# Reading a minibinder's interface with VirB7

The starting design was a 66-residue minibinder that sat with its second and third helices against a helix of its target, the Flavobacterium type IV secretion system putative lipoprotein VirB7. Its C-terminal loop reached over to the neighboring strands.

Target sequence: MDNIKLYIHLNQKTMKKLILLFSLLVILTACSTSDNEENSKDNFNPPDWIIGSWRSDNGTMYTFRNDDIICTSEGNRVSYKDKVAFLKSGKSTYSITETKTNDSYIAEFKVSNKTTIFSFSKISATKITSNEHLSGNYKKH

Starting binder: MDVVGEVVRRLRRKGWSEEAIEEVARPARAYVKEAYRRNGNRLSERQERRLLRHIMRLVTFPPLFR

Folding the sequences together gives this model.
Amino acid sequence: MDNIKLYIHLNQKTMKKLILLFSLLVILTACSTSDNEENSKDNFNPPDWIIGSWRSDNGTMYTFRNDDIICTSEGNRVSYKDKVAFLKSGKSTYSITETKTNDSYIAEFKVSNKTTIFSFSKISATKITSNEHLSGNYKKH
Amino acid sequence: MDVVGEVVRRLRRKGWSEEAIEEVARPARAYVKEAYRRNGNRLSERQERRLLRHIMRLVTFPPLFR
């Protein structure tokens, strides 16, 4: 495949998407309804590159699964999927917002007036940094 | 045992406000009811103690409401 042709094609596709979004925004300002706006994110969905277990020098651990963030700190192991299941049982209000790239993962978990921010940077296949909750450097275990 | 009642009592001893306690008790009642339903509407005393510890950990590490 010609890399120049592919690059130009991808740029044109992105430009067309931006123009369509602006046009749709102008046209649909009076009736902007989306089923996704009524559906909160049900669970965490960590990206593939972070799946597994990671340990810091002070013994804190993160374990990521396709649908879970598990923290072990100071002798306490807590699954955020289990916290979500508890909240769902009572139909309590919560929100999960995730931003994923090939080398970063950010997840915001809000319950009432409390916010937990998970933020990770990929250093290598075996090393990540936590920038917010339980911050520090972690090695794959 | 009254699992939800014990959750409430423990949170009250920890100094939680009645508003925060009710924000926990509401989901806890549904969570406990479902745990019983999945087990034939019956839990042993040991199972009830495990359920209580699990709920307390979920709610207090870190606190879900305050």

Target F86 lay at the center, surrounded by binder P27, A28 and Y31 from helix 2, I55, L58 and V59 from helix 3, and L64 from the loop. Beside it, target K83 made backbone hydrogen bonds with binder L58, F61 and P62. Throughout, residues numbered up to 66 are the binder's, and higher numbers are the target's.

All structures were computed, and each change's effect was inferred from the modelled interface rather than measured. Each mutant was built on the running best and compared with it.

## Helix 2 against the target helix

For the P27V mutant, predicted binding affinity improved. Valine kept proline's contact with target F86 and also reached G90, while binder L64 lost touch with target K83. Proline lacks the amide hydrogen that a helix normally uses, so the gain may reflect a more comfortable helix as well as the added packing. P27V was carried forward.

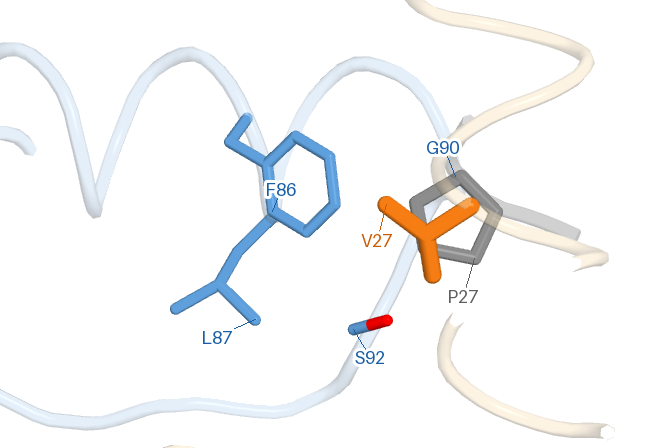
P27V, with the old side chain in gray, the new one in orange, and target F86, L87, G90 and S92 in blue. Only one of the repeated predictions is pictured each time, with dashes for its possible hydrogen bonds; the discussion ignores those that don't recur across predictions.

Were the binder to take on Y31F, the expected result would be essentially no change in binding. Either ring rested against target F86 and S89, suggesting that the hydroxyl contributed little. Elsewhere, binder F61 lost a contact with target S73. Tyrosine stayed.

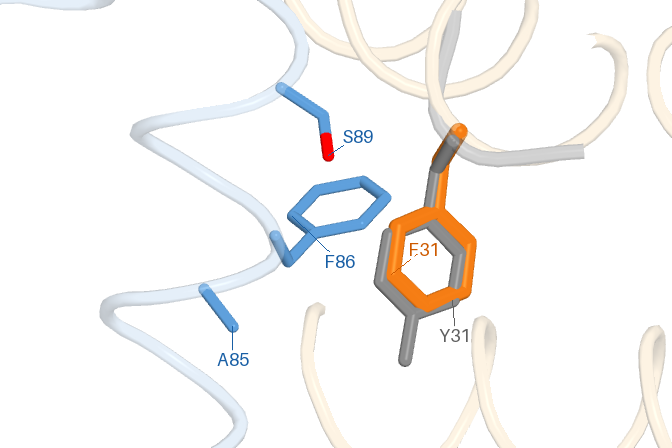
Y31F beside target A85, F86 and S89.

Y31S was flagged for a large drop in predicted affinity. Serine still touched target F86, but both it and binder A30 lost S89. Taken with the phenylalanine result, this suggested that the ring's bulk was what held this stretch of helix against the target.

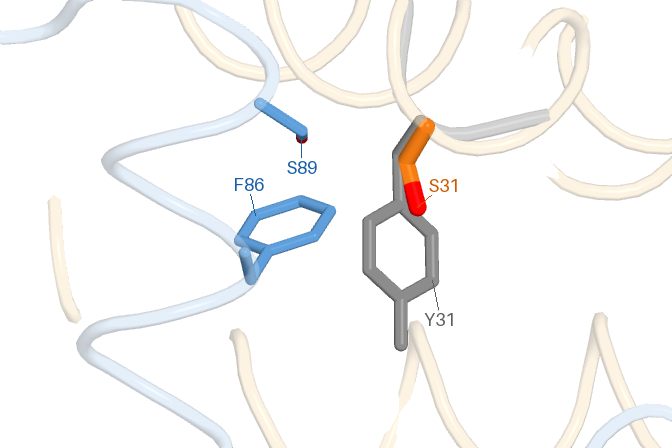
Y31S with target F86 and S89, the old binder laid onto the new pose.

## The helices around target K83 and F86

Predicted affinity for the L58R mutant went down sharply. On helix 3, leucine had nestled against target D82, K83 and F86, with a backbone hydrogen bond to K83. The mutant could not be placed reliably, so there were no new contacts to read. A long, charged side chain probably fitted poorly between an aromatic ring and a lysine.

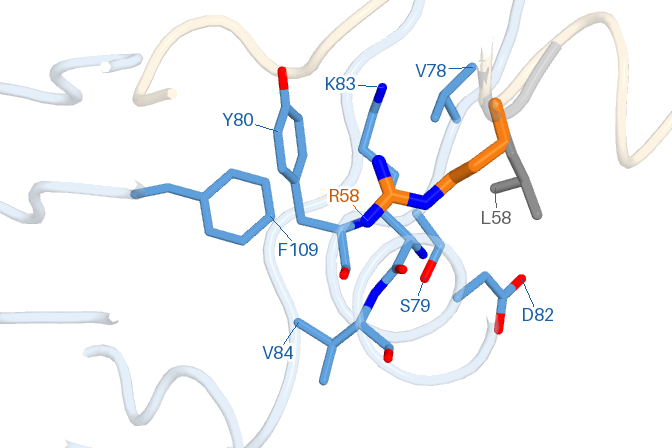
L58R laid onto the earlier pose, near target Y80, D82, K83 and F109.

For the A28M mutant, computed affinity declined. Alanine and methionine both touched target F86 from helix 2, so the contacts alone did not explain the loss. There may have been little room for more than a methyl group.

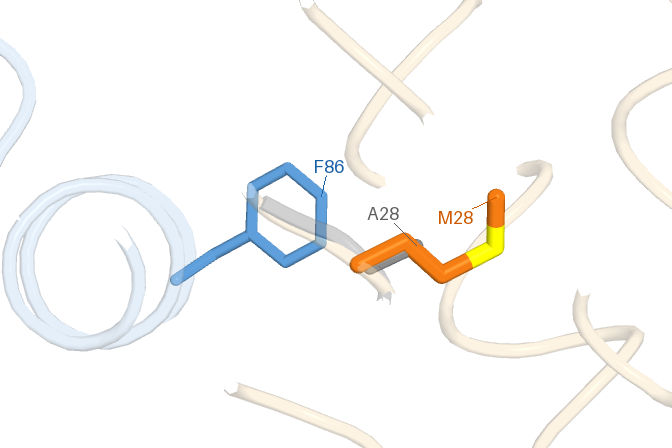
A28M with target F86, the old binder laid onto the new pose.

With L58D, the expected result was a large loss of binding. No trustworthy pose emerged to replace leucine's fit against target D82, K83 and F86. An acid might look like a partner for K83, but it would also sit near the negative D82, and aspartate offers little nonpolar surface and is a poor helix former.

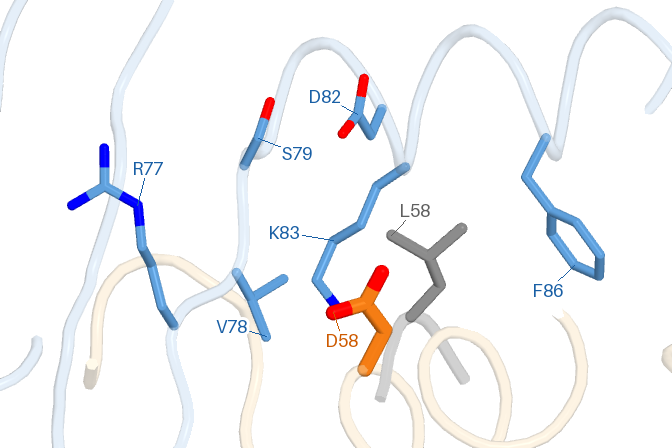
L58D laid onto the earlier pose, near target V78, D82, K83 and F86.

The predicted affinity reading for L58K came back far lower. Again the binder's placement was uncertain. Since charges of both signs fared badly, the likeliest explanation was that the patch formed by target F86 and the aliphatic part of K83 needed a nonpolar partner.

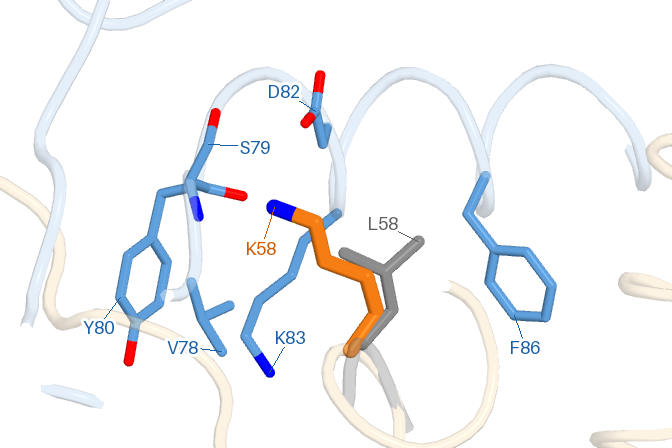
L58K laid onto the earlier pose, near target Y80, D82, K83 and F86.

Predicted affinity for the V59I mutant went down. Both residues met target F86 from helix 3, leaving no clear cause in the contacts, though the extra carbon may have crowded a snug site. The running best still carried only P27V.

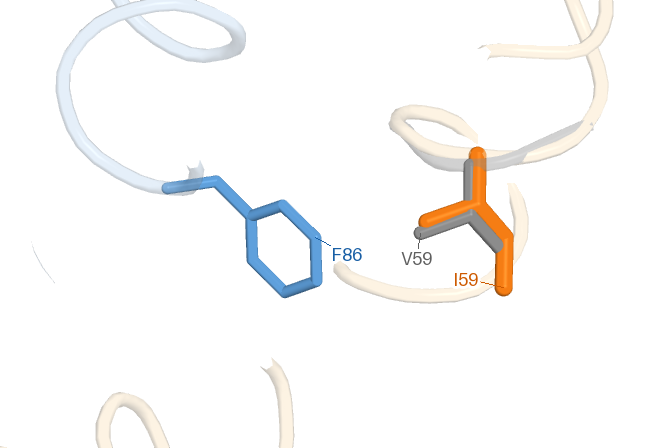
V59I beside target F86.

## The loop over the target strands

For the P62N mutant, modelled affinity improved. Asparagine preserved proline's backbone hydrogen bond to target K83 and its contact with H133, and added hydrogen bonds to target Y80, K114 and T116. Its neighbors also changed partners: binder F61 traded target N76 for C71 and Y80, and binder L64 traded target F86 for F109. An amide can both donate and accept hydrogen bonds, which plausibly suited this cluster of hydroxyl and amino groups. P27V/P62N became the running best.

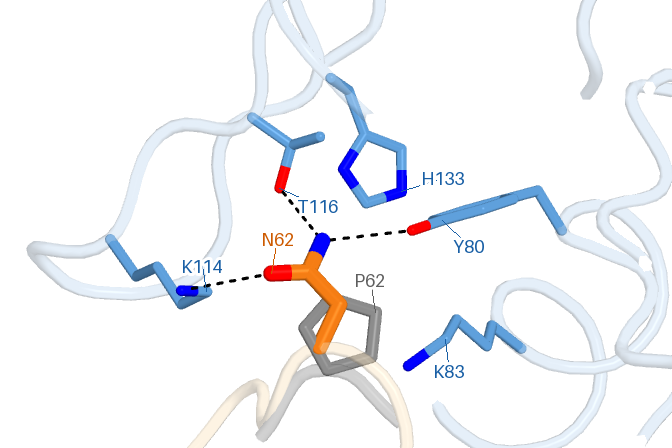
P62N among target Y80, K83, K114, T116 and H133.

Were the binder to take on F61Y, predicted binding would be about the same. Tyrosine kept the ring's contacts with target C71, V78, Y80 and H133 and the backbone bond to K83. It added a hydrogen bond to H133, which may only have repaid the cost of taking the hydroxyl out of water. Phenylalanine stayed.

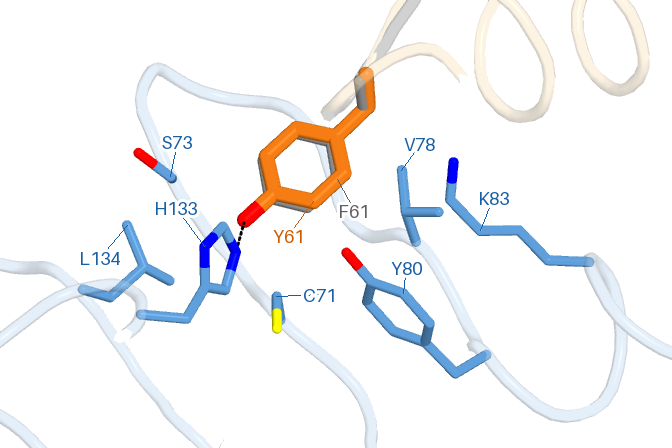
F61Y among target C71, V78, Y80, K83 and H133.

## Target F86 and the surface beside L87

I55Y was flagged for a steep fall in computed affinity. Tyrosine touched target F86 from helix 3, as isoleucine had, but the binder shifted. Its A28 came off target F86 and its H54 off target D82, while its E23 gained a hydrogen bond to target S92. The larger ring seems to have pried the surrounding packing loose.

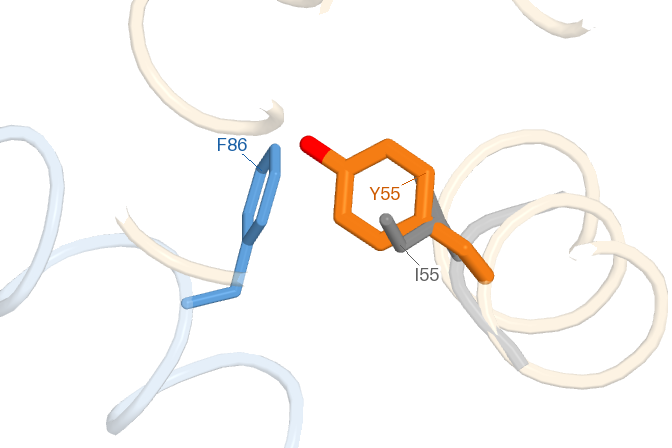
I55Y beside target F86.

Predicted affinity for the V27M mutant stayed about the same. Methionine retained valine's contacts with target F86 and G90 and extended to L87, with a shift in pose. This site apparently had room for a longer chain without rewarding it, and valine remained.

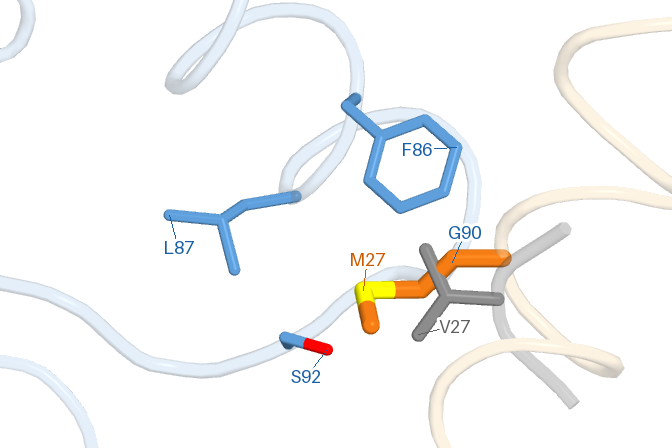
V27M near target F86, L87, G90 and S92.

For the L64V mutant, predicted affinity held steady. In the loop, leucine had spanned target L87, F109 and V111, whereas valine reached only V111. Partial coverage of this hydrophobic patch appeared to be enough, but the change was not kept.

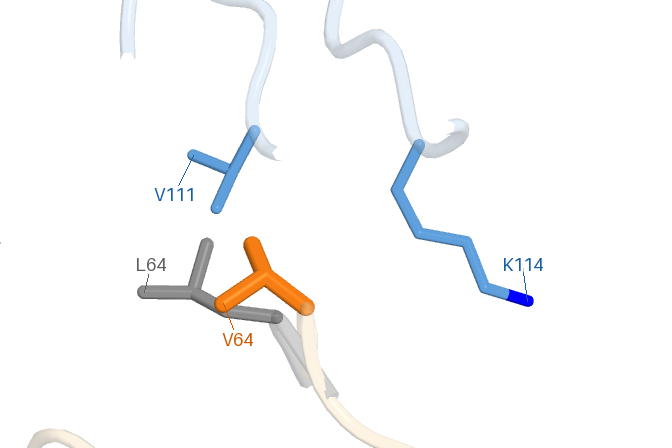
L64V with target V111 and K114, the old binder laid onto the new pose.

With A28F, the modelled result was a severe loss of binding. Alanine had tucked against target F86, whereas the mutant gave no dependable pose. The trend from alanine through methionine to phenylalanine pointed to a tight limit on size.

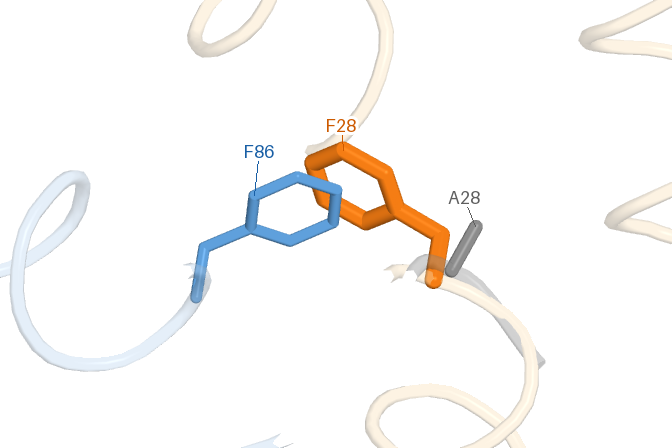
A28F laid onto the earlier pose, beside target F86.

The predicted affinity reading for L64I came back flat. Isoleucine held on to target L87 and V111 but gave up F109. As with valine, that contact looked dispensable as long as the side chain stayed aliphatic. The running best kept leucine.

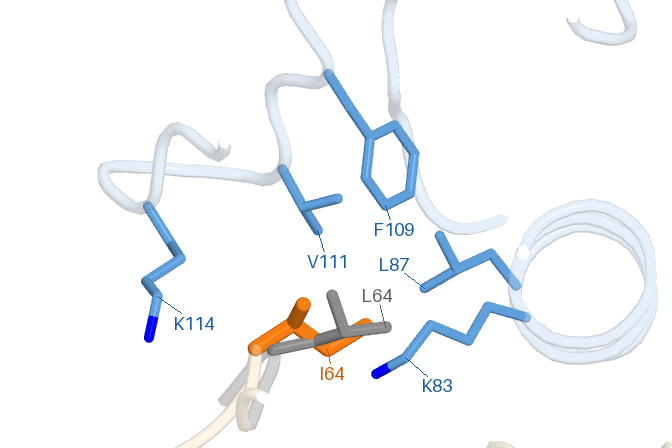
L64I among target K83, L87, F109, V111 and K114.

Predicted affinity for the L64R mutant went far down. Arginine left target L87, F109 and V111 and only grazed K114. The pose moved, binder F61 lost target Y80, and binder N62 lost both its backbone bond to target K83 and its contact with H133. A positive charge on a greasy patch near lysines probably unseated the loop.

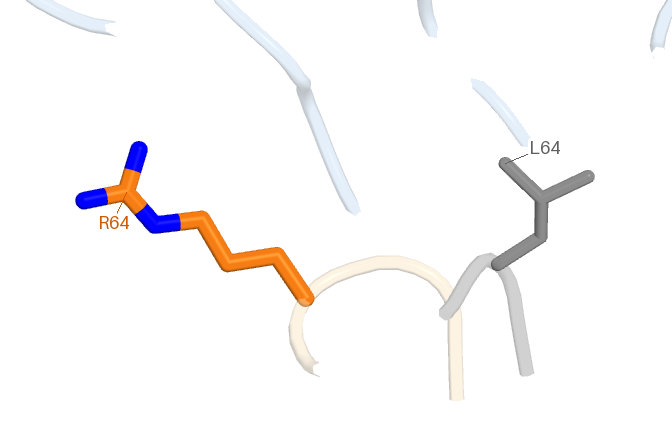
L64R, with the old binder laid onto the new pose.

## The rim near target S92

For the V27H mutant, computed affinity was little changed. Histidine kept target F86 and G90, reached L87 and hydrogen-bonded to S92, while binder R26 lost its own bond to that serine. Binder R57 gained a hydrogen bond to target N76, and binder F65 a contact with target F86. The exchange at S92 may have cancelled out, and the other additions brought no evident benefit. Valine stayed.

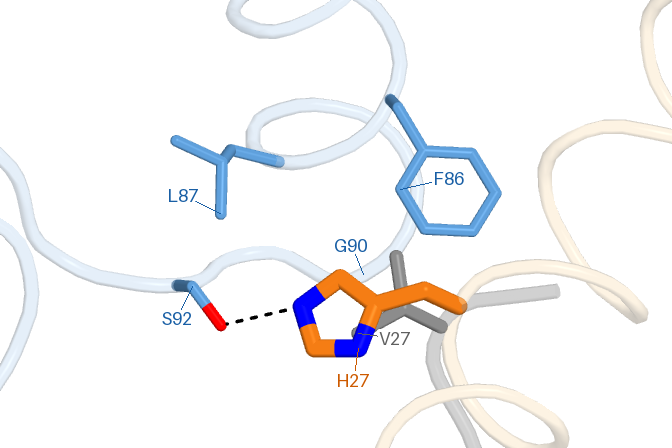
V27H near target F86, L87, G90 and S92.

Were the binder to take on F65Y, no real change in binding would be expected. Phenylalanine had leaned on target L87, while tyrosine merely brushed L87, S92 and V111. The looser fit made little difference, suggesting that this end of the loop bore little load. The change was not carried forward.

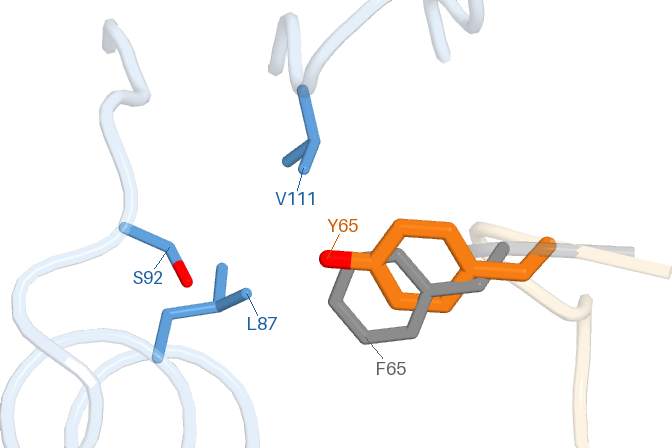
F65Y with target L87, S92 and V111, the old binder laid onto the new pose.

## The loop beside target Y80

N62L was flagged for lower predicted affinity. Leucine kept the backbone bond to target K83 and touched C71, but lost H133 and the hydrogen bonds to Y80, K114 and T116. As the pose shifted, binder F61 slid from target C71 and Y80 to N76 and R77. This supported the idea that asparagine's polar side chain, beyond simply replacing proline, had helped position the loop.

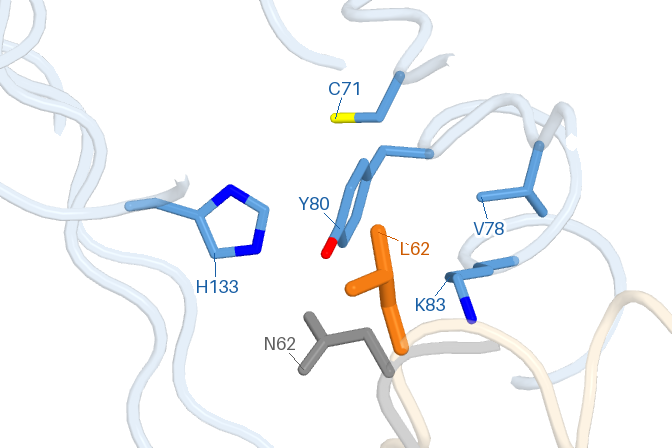
N62L with target C71, V78, Y80, K83 and H133, the old binder laid onto the new pose.

## The interface as a whole

The best design overall was P27V/P62N. It was predicted to bind far better than the start, and its interface was modelled with confidence.

Final binder: MDVVGEVVRRLRRKGWSEEAIEEVARVARAYVKEAYRRNGNRLSERQERRLLRHIMRLVTFNPLFR

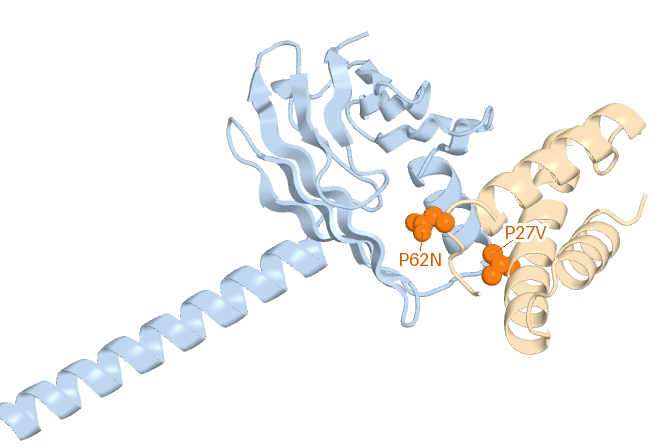
The final complex, with the target in pale blue, the binder in pale orange, and the side chains changed by P27V/P62N as orange spheres.

The predictions favored a close nonpolar fit around target F86: a small alanine at binder position 28, an aromatic ring at 31, and aliphatic I55, L58 and V59. Position 27 was more forgiving, with valine ahead of proline and about level with methionine and histidine.

In the binder's loop, they favored an aromatic residue at 61, asparagine at 62 facing target Y80, K114 and T116, and an aliphatic residue at 64, with the backbone bonds to target K83 intact. Position 65 accepted either phenylalanine or tyrosine.

By the same predictions, the things to avoid were extra bulk at 28, 55 or 59, loss of the ring at 31, either charge at 58, a nonpolar replacement at 62, and arginine at 64.